Substitutions in a nanobody designed against toxin ParE4

The target is toxin ParE4 from Caulobacteraceae: MSARYSNAAKRDLIAIYLDGEAMFGSRQAEAYTTGLGATVRMIGDYPLASRLRTELDLPVRVRTYKAHVIIYVIEEGGVLVLRFRHGHEDWQSDPLGGDVHKDTQ

The starting nanobody, numbered sequentially along its chain: QVQLVESGGGLVQAGGSLRLSCAASGRTDSILTMGWFRQAPGKERESVAAIAWLISRTHYADSVKGRFTISRDNSKNTVYLQMNSLKPEDTAVYYCAASDIFFARRAENYQYWGQGTQVTVSS

Here is the predicted structure of the unmutated complex.
Amino acid sequence: MSARYSNAAKRDLIAIYLDGEAMFGSRQAEAYTTGLGATVRMIGDYPLASRLRTELDLPVRVRTYKAHVIIYVIEEGGVLVLRFRHGHEDWQSDPLGGDVHKDTQ
Amino acid sequence: QVQLVESGGGLVQAGGSLRLSCAASGRTDSILTMGWFRQAPGKERESVAAIAWLISRTHYADSVKGRFTISRDNSKNTVYLQMNSLKPEDTAVYYCAASDIFFARRAENYQYWGQGTQVTVSS
């Protein structure tokens, strides 16, 4: 099952890479985003492994990779990744960060 | 599905140049990396070059750095590999590949592959 990215998730990936590059160099940034992407692919293979979070304002599934939380939903044909949030953010109160649902294509 | 079609391979003398092209079609909205791999007879497939789709960052194998350039056409789902100063050891089947992982490097992280185009460098 394939995974797609919302436009907001794509912007999150760019920010994660550039921040990691600035702080730790390109080698570490590449390793981190490679691991993040491999985790998304695993989500695509096993989308039900993470429970649906019905206690949140928008029912989503979440999976942690190191410092980040991957927020996703299951749709026909696969997984849609909505956001990559930093784990120290208050993502549980606002998992989509306001505008992500407008970018769910 | 994603279809990848390579073109531009052929026979060239050492020191010469070739430009490979790869056009992607189909459901390309999930592609985050495109890259070139090669496989010589009896050897494992190896990464040659990759380009991160969203920010146009590039990576090259050490053996081709300074001689090969990967690029893309922003208005098309097309990547190119400009190969200069070709050497006999560059002889291989070259494969275009695409991935849904941001800035993928290893072949196992690419799920879409072209049929390959032969590049032969004679001395």

All structures and outcomes here are computed predictions, untested by experiment.

Problem: Is F102->G, in the binder's CDR3 loop, predicted to help or hurt the interaction?

Solution: Hurt. F102 rests against target helix residues Y17 and T33, whereas glycine only grazes L13, I14 and Y17. Binder I101 also loses target G37. Despite new contacts elsewhere, removing the ring probably leaves a hydrophobic space unfilled.

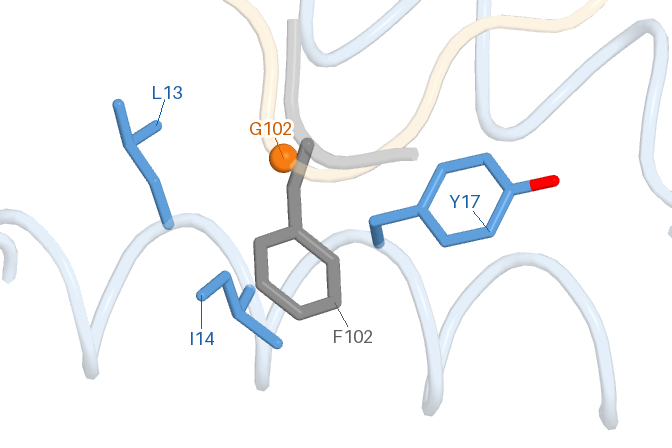
F102->G, with the old binder overlaid on the new pose: old side chain gray, new residue orange, target L13, I14 and Y17 blue. In every panel, a dashed line is a polar contact in that particular model; some don't hold up in repeat predictions, and the text doesn't count them.

Problem: Is the binder improved by Y110->R in CDR3?

Solution: It appears not; predicted binding is about the same. Neither residue touches the target consistently, which may be why the added charge matters little. The starting design remains the current lead.

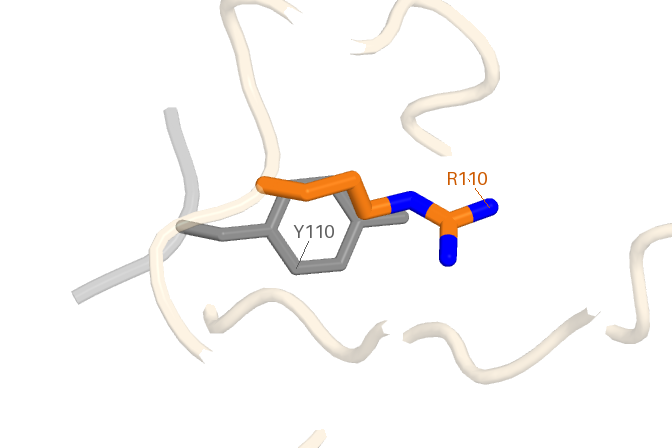
Y110->R, with no target residue close enough to draw.

Problem: Does Q111->D in CDR3 reduce predicted affinity?

Solution: No, it raises it. A hydrogen bond to target R41 becomes a salt bridge, and negative aspartate likely suits that positive side chain better than neutral glutamine does. This candidate becomes the current lead.

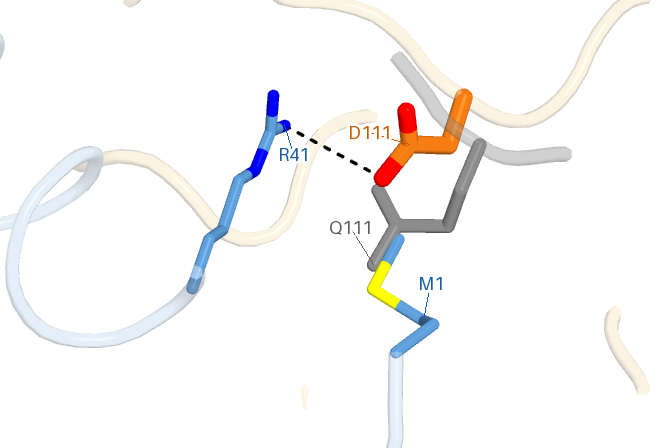
Q111->D with target M1 and R41.

Problem: After R105->K in CDR3, does modelled binding go down?

Solution: No, it stays about level. Lysine keeps both the packing and the salt bridge with target E30, so either long, positive side chain seems to serve. The current lead keeps R105.

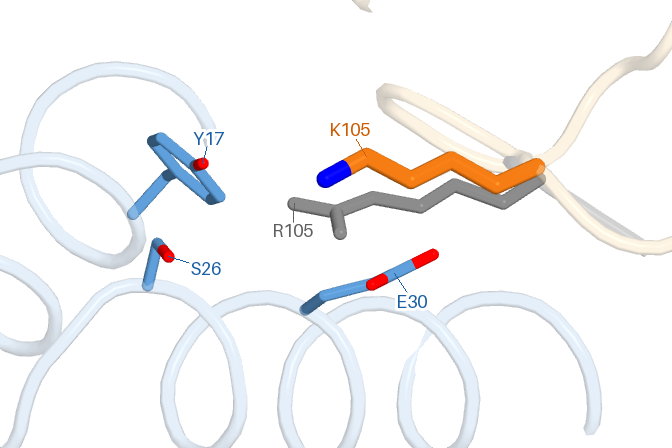
R105->K with target Y17, S26 and E30.

Problem: Would F102->Y in CDR3 help or hurt the predicted interaction?

Solution: Hurt, badly. In the current lead, F102 lies against target I14, Y17 and T33; with tyrosine, the binder cannot be placed reliably. The added hydroxyl may be hard to accommodate in this largely nonpolar spot, but there are no dependable contacts to confirm it.

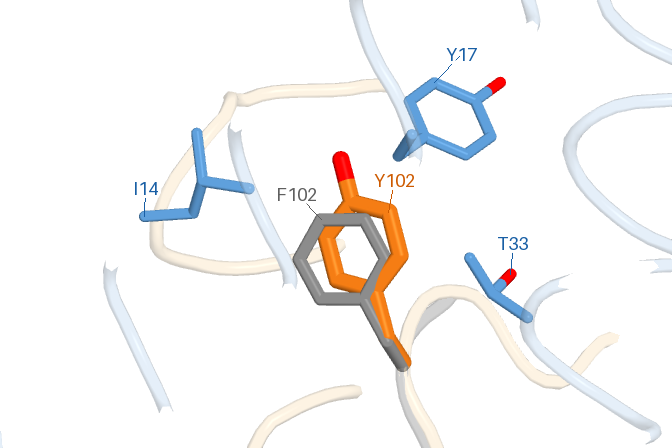
F102->Y overlaid on the earlier pose, with target I14, Y17 and T33.

Problem: Does I101->V in CDR3 improve the binder?

Solution: It appears not; predicted binding worsens. Isoleucine spans T34, G37 and R41 along a target helix, while valine, one carbon smaller, reaches only T34. Backbone hydrogen bonds to target Y5 and R41 also disappear, and new bonds to Y17, E30 and T33 apparently do not compensate.

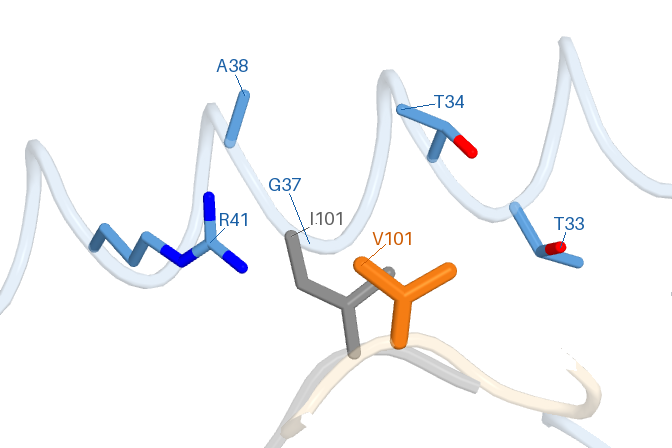
I101->V with target T33, T34, G37, A38 and R41.

Problem: Does F102->L in CDR3 lower the computed affinity?

Solution: No, it raises it. Leucine keeps target Y17 and T33 and trades I14 for L13. Binder I55 gains packing against target Y17, as does binder F103 against E30. A smaller hydrophobic side chain may let the loops settle more closely. This candidate, carrying L102 and D111, becomes the current lead.

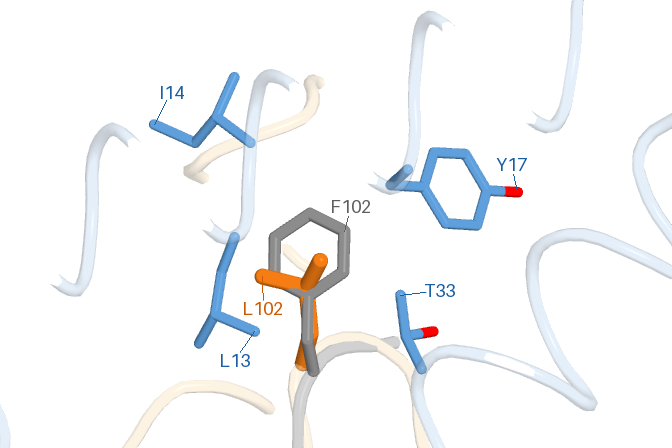
F102->L with target L13, I14, Y17 and T33.

Problem: With R57->K in CDR2, does predicted binding fall?

Solution: Yes, it falls. Lysine preserves the salt bridge to target E21 and adds contact with Y17, but binder F103 loses its own contact with that tyrosine. Charge alone seems insufficient; arginine's reach and broad charged tip may fit better.

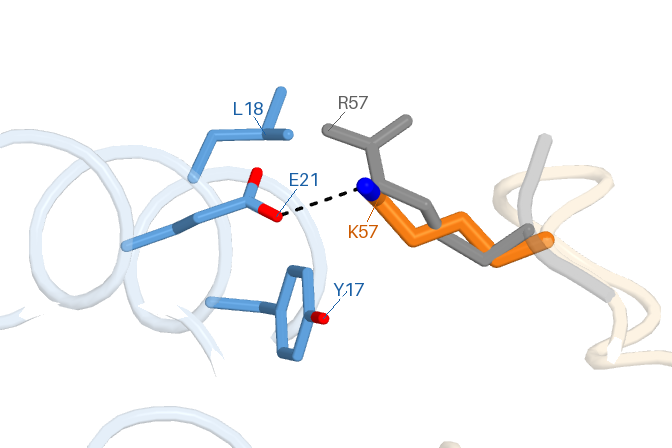
R57->K with target Y17, L18 and E21.

Problem: Is L102->I in CDR3 expected to help or hurt binding?

Solution: Hurt. Isoleucine retains target L13, Y17 and T33 and adds I14, yet neighbouring binder I101 loses target G37. Branching closer to the backbone may disturb the loop's fit, so touching more residues need not be an advantage.

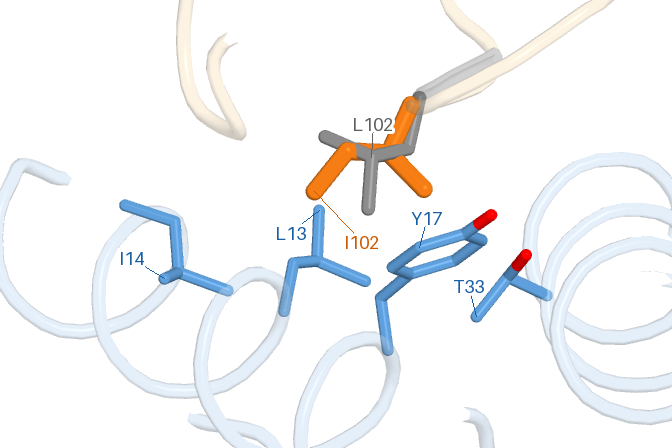
L102->I with target L13, I14, Y17 and T33.

Problem: Is the binder improved by D29->W in CDR1?

Solution: It appears not; modelled binding weakens. A backbone hydrogen bond to target K10 gives way to packing against R4, on a target strand. A small acidic residue probably suits these positive neighbours better than a bulky ring.

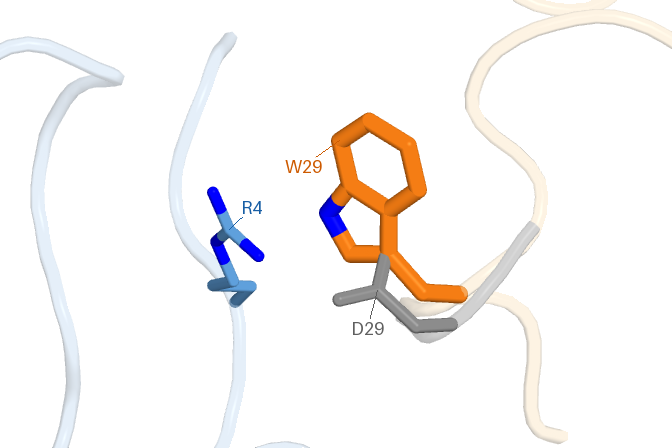
D29->W with target R4.

Problem: Does I55->G in CDR2 reduce the expected affinity?

Solution: Yes, greatly. I55 covers target I14 and Y17, and the glycine candidate has no trustworthy bound arrangement. Lost hydrophobic contact and a floppier loop are both plausible causes.

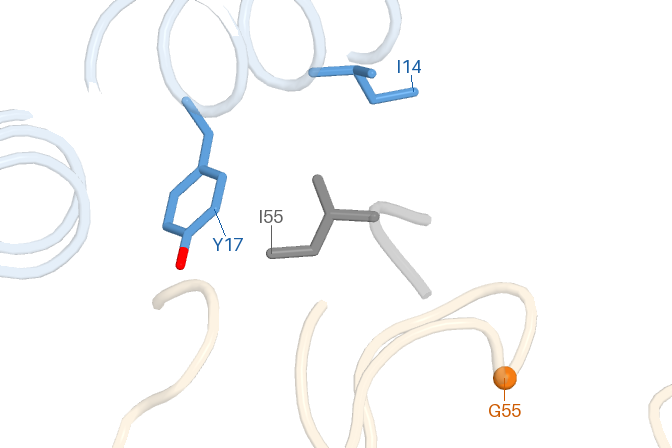
I55->G overlaid on the earlier pose, with target I14 and Y17.

Problem: After R57->A in CDR2, does computed binding go down?

Solution: Yes, a long way. Short, uncharged alanine gives up the salt bridge to target E21 and makes no lasting contact in its place. The other contacts hold, which suggests that this pairing matters a great deal.

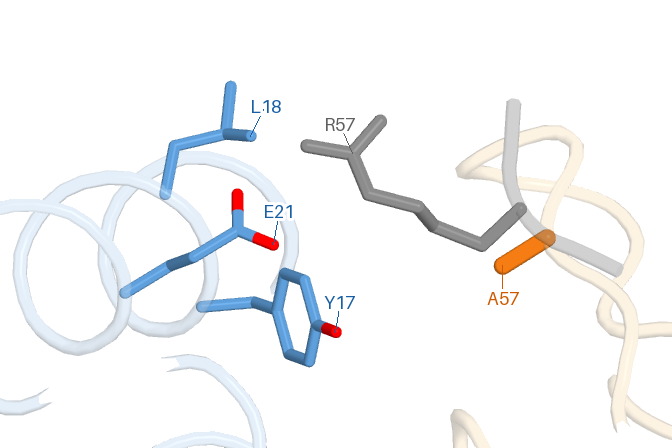
R57->A with target Y17, L18 and E21.

Problem: Would R57->S help or hurt the modelled interaction?

Solution: Hurt, severely. Serine is polar but uncharged, and presumably too short to reach target E21. The salt bridge vanishes, and binder L102 also loses target Y17 and T33, hinting that this CDR2 position helps seat CDR3.

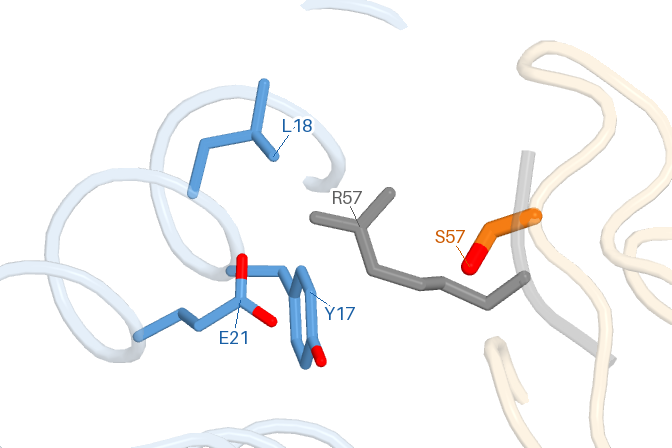
R57->S with target Y17, L18 and E21.

Problem: Does L54->A in CDR2 make a better binder?

Solution: It appears not; predicted binding is far worse. Leucine lies against target K10 and I14, while alanine retains only I14. Lysine's long hydrocarbon stem offers a packing surface, which a lone methyl group probably cannot cover.

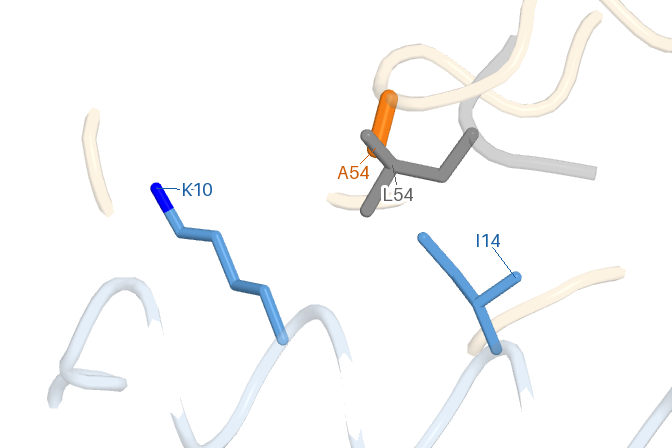
L54->A with target K10 and I14.

Problem: Does D100->G in CDR3 reduce predicted affinity?

Solution: No, it leaves it about as is. The salt bridge to target R41 goes, but the backbone hydrogen bond to Y5 survives. Other contacts shift, including a new salt bridge from binder R27 to target E75, so the loss may be minor or offset. The current lead keeps D100.

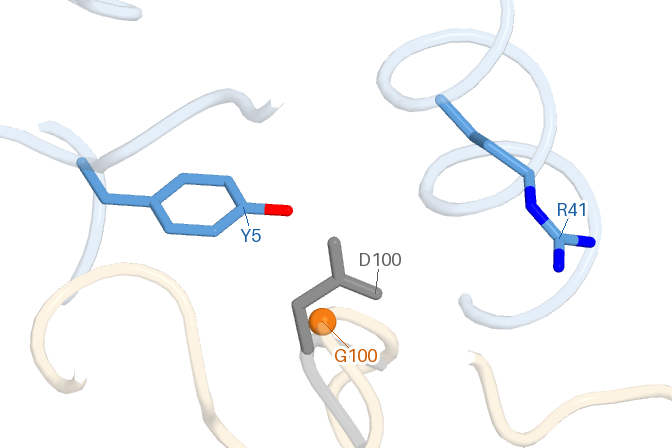
D100->G with target Y5 and R41.

Problem: Following I101->L in CDR3, does modelled binding drop?

Solution: Yes, it drops. Leucine still meets target T34, G37 and R41, but backbone hydrogen bonds to target K10 and Y5 are lost, along with binder F103's packing against E30. The different branching may shift how the binder sits.

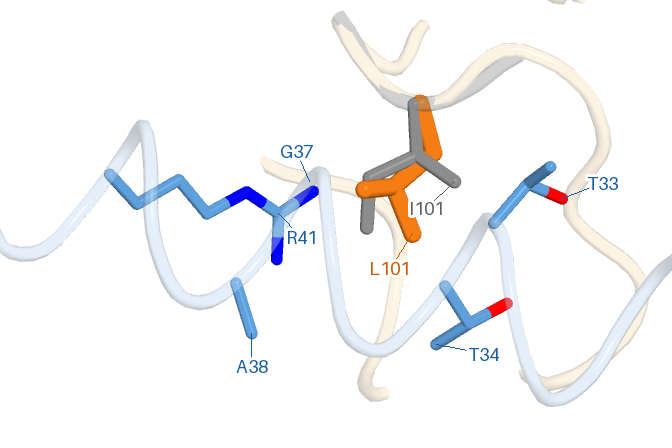
I101->L with target T33, T34, G37, A38 and R41.

Problem: Would I101->V, now alongside binder L102, help or hurt predicted binding?

Solution: Hurt, by a wide margin. Valine again keeps target T34 and loses G37 and R41, probably for lack of reach. The contacts do not explain why the penalty is larger than it is alongside F102.

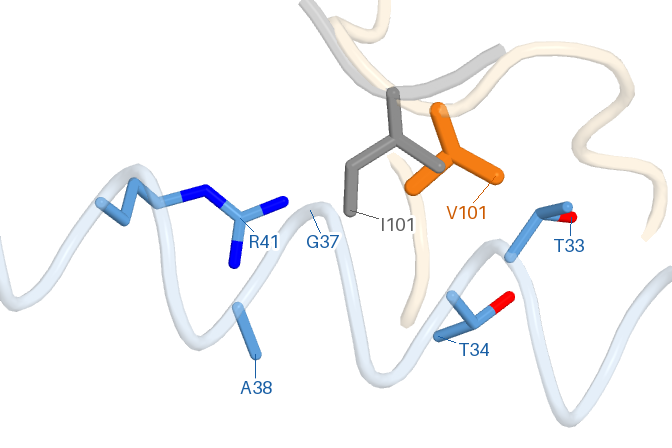
I101->V with target T33, T34, G37, A38 and R41.

Problem: Is the binder improved by R57->Y in CDR2?

Solution: It appears not; predicted binding worsens sharply, and no convincing placement on the target emerges. Neutral tyrosine cannot reproduce the salt bridge to target E21, so bulk seems a poor replacement for charge.

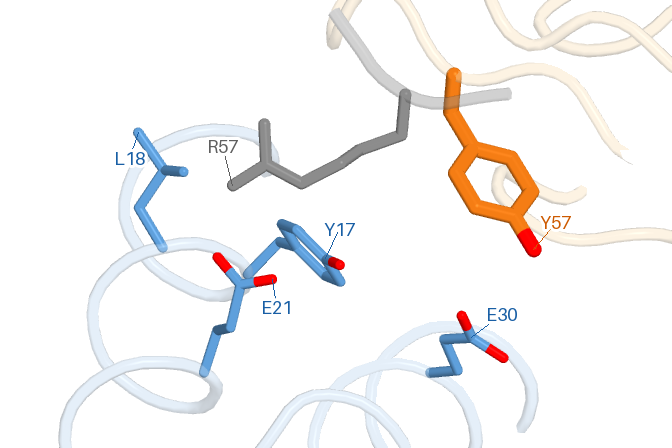
R57->Y overlaid or shown with target Y17, L18, E21 and E30.

The best design overall carries F102->L/Q111->D and is predicted to bind far better than the start, with a confidently modelled interface: QVQLVESGGGLVQAGGSLRLSCAASGRTDSILTMGWFRQAPGKERESVAAIAWLISRTHYADSVKGRFTISRDNSKNTVYLQMNSLKPEDTAVYYCAASDILFARRAENYDYWGQGTQVTVSS

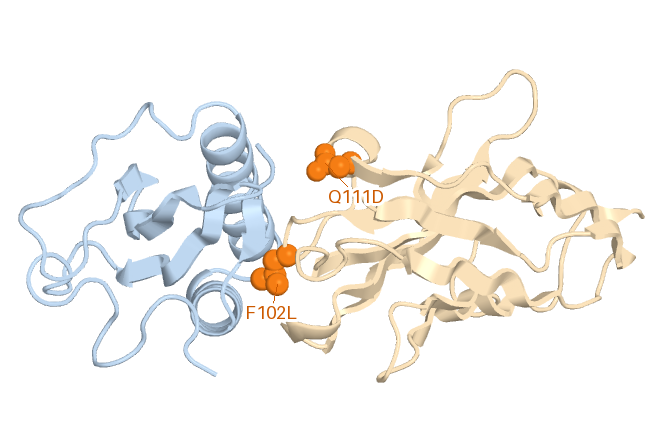
The final complex, target pale blue and binder pale orange, with the F102->L/Q111->D side chains as orange spheres.

The predictions favor well-fitted hydrophobic side chains against this target's helices. Binder L54 covers target K10 and I14, binder I55 covers I14 and Y17, binder I101 spans T34, G37 and R41, and binder L102 meets L13, Y17 and T33. Shape matters: among the residues tried, position 101 prefers isoleucine and position 102 prefers leucine.

They also favor complementary charges around that patch: arginine at binder 57 for target E21, aspartate at binder 111 for target R41, and arginine or lysine at binder 105 for target E30. The binder tolerates glycine at 100 and arginine at 110, without gain.

The binder changes to avoid, on these predictions, are shrinking positions 54, 55 or 101, replacing R57 even with lysine, putting glycine or tyrosine at 102 or tryptophan at 29, and treating leucine and isoleucine as interchangeable.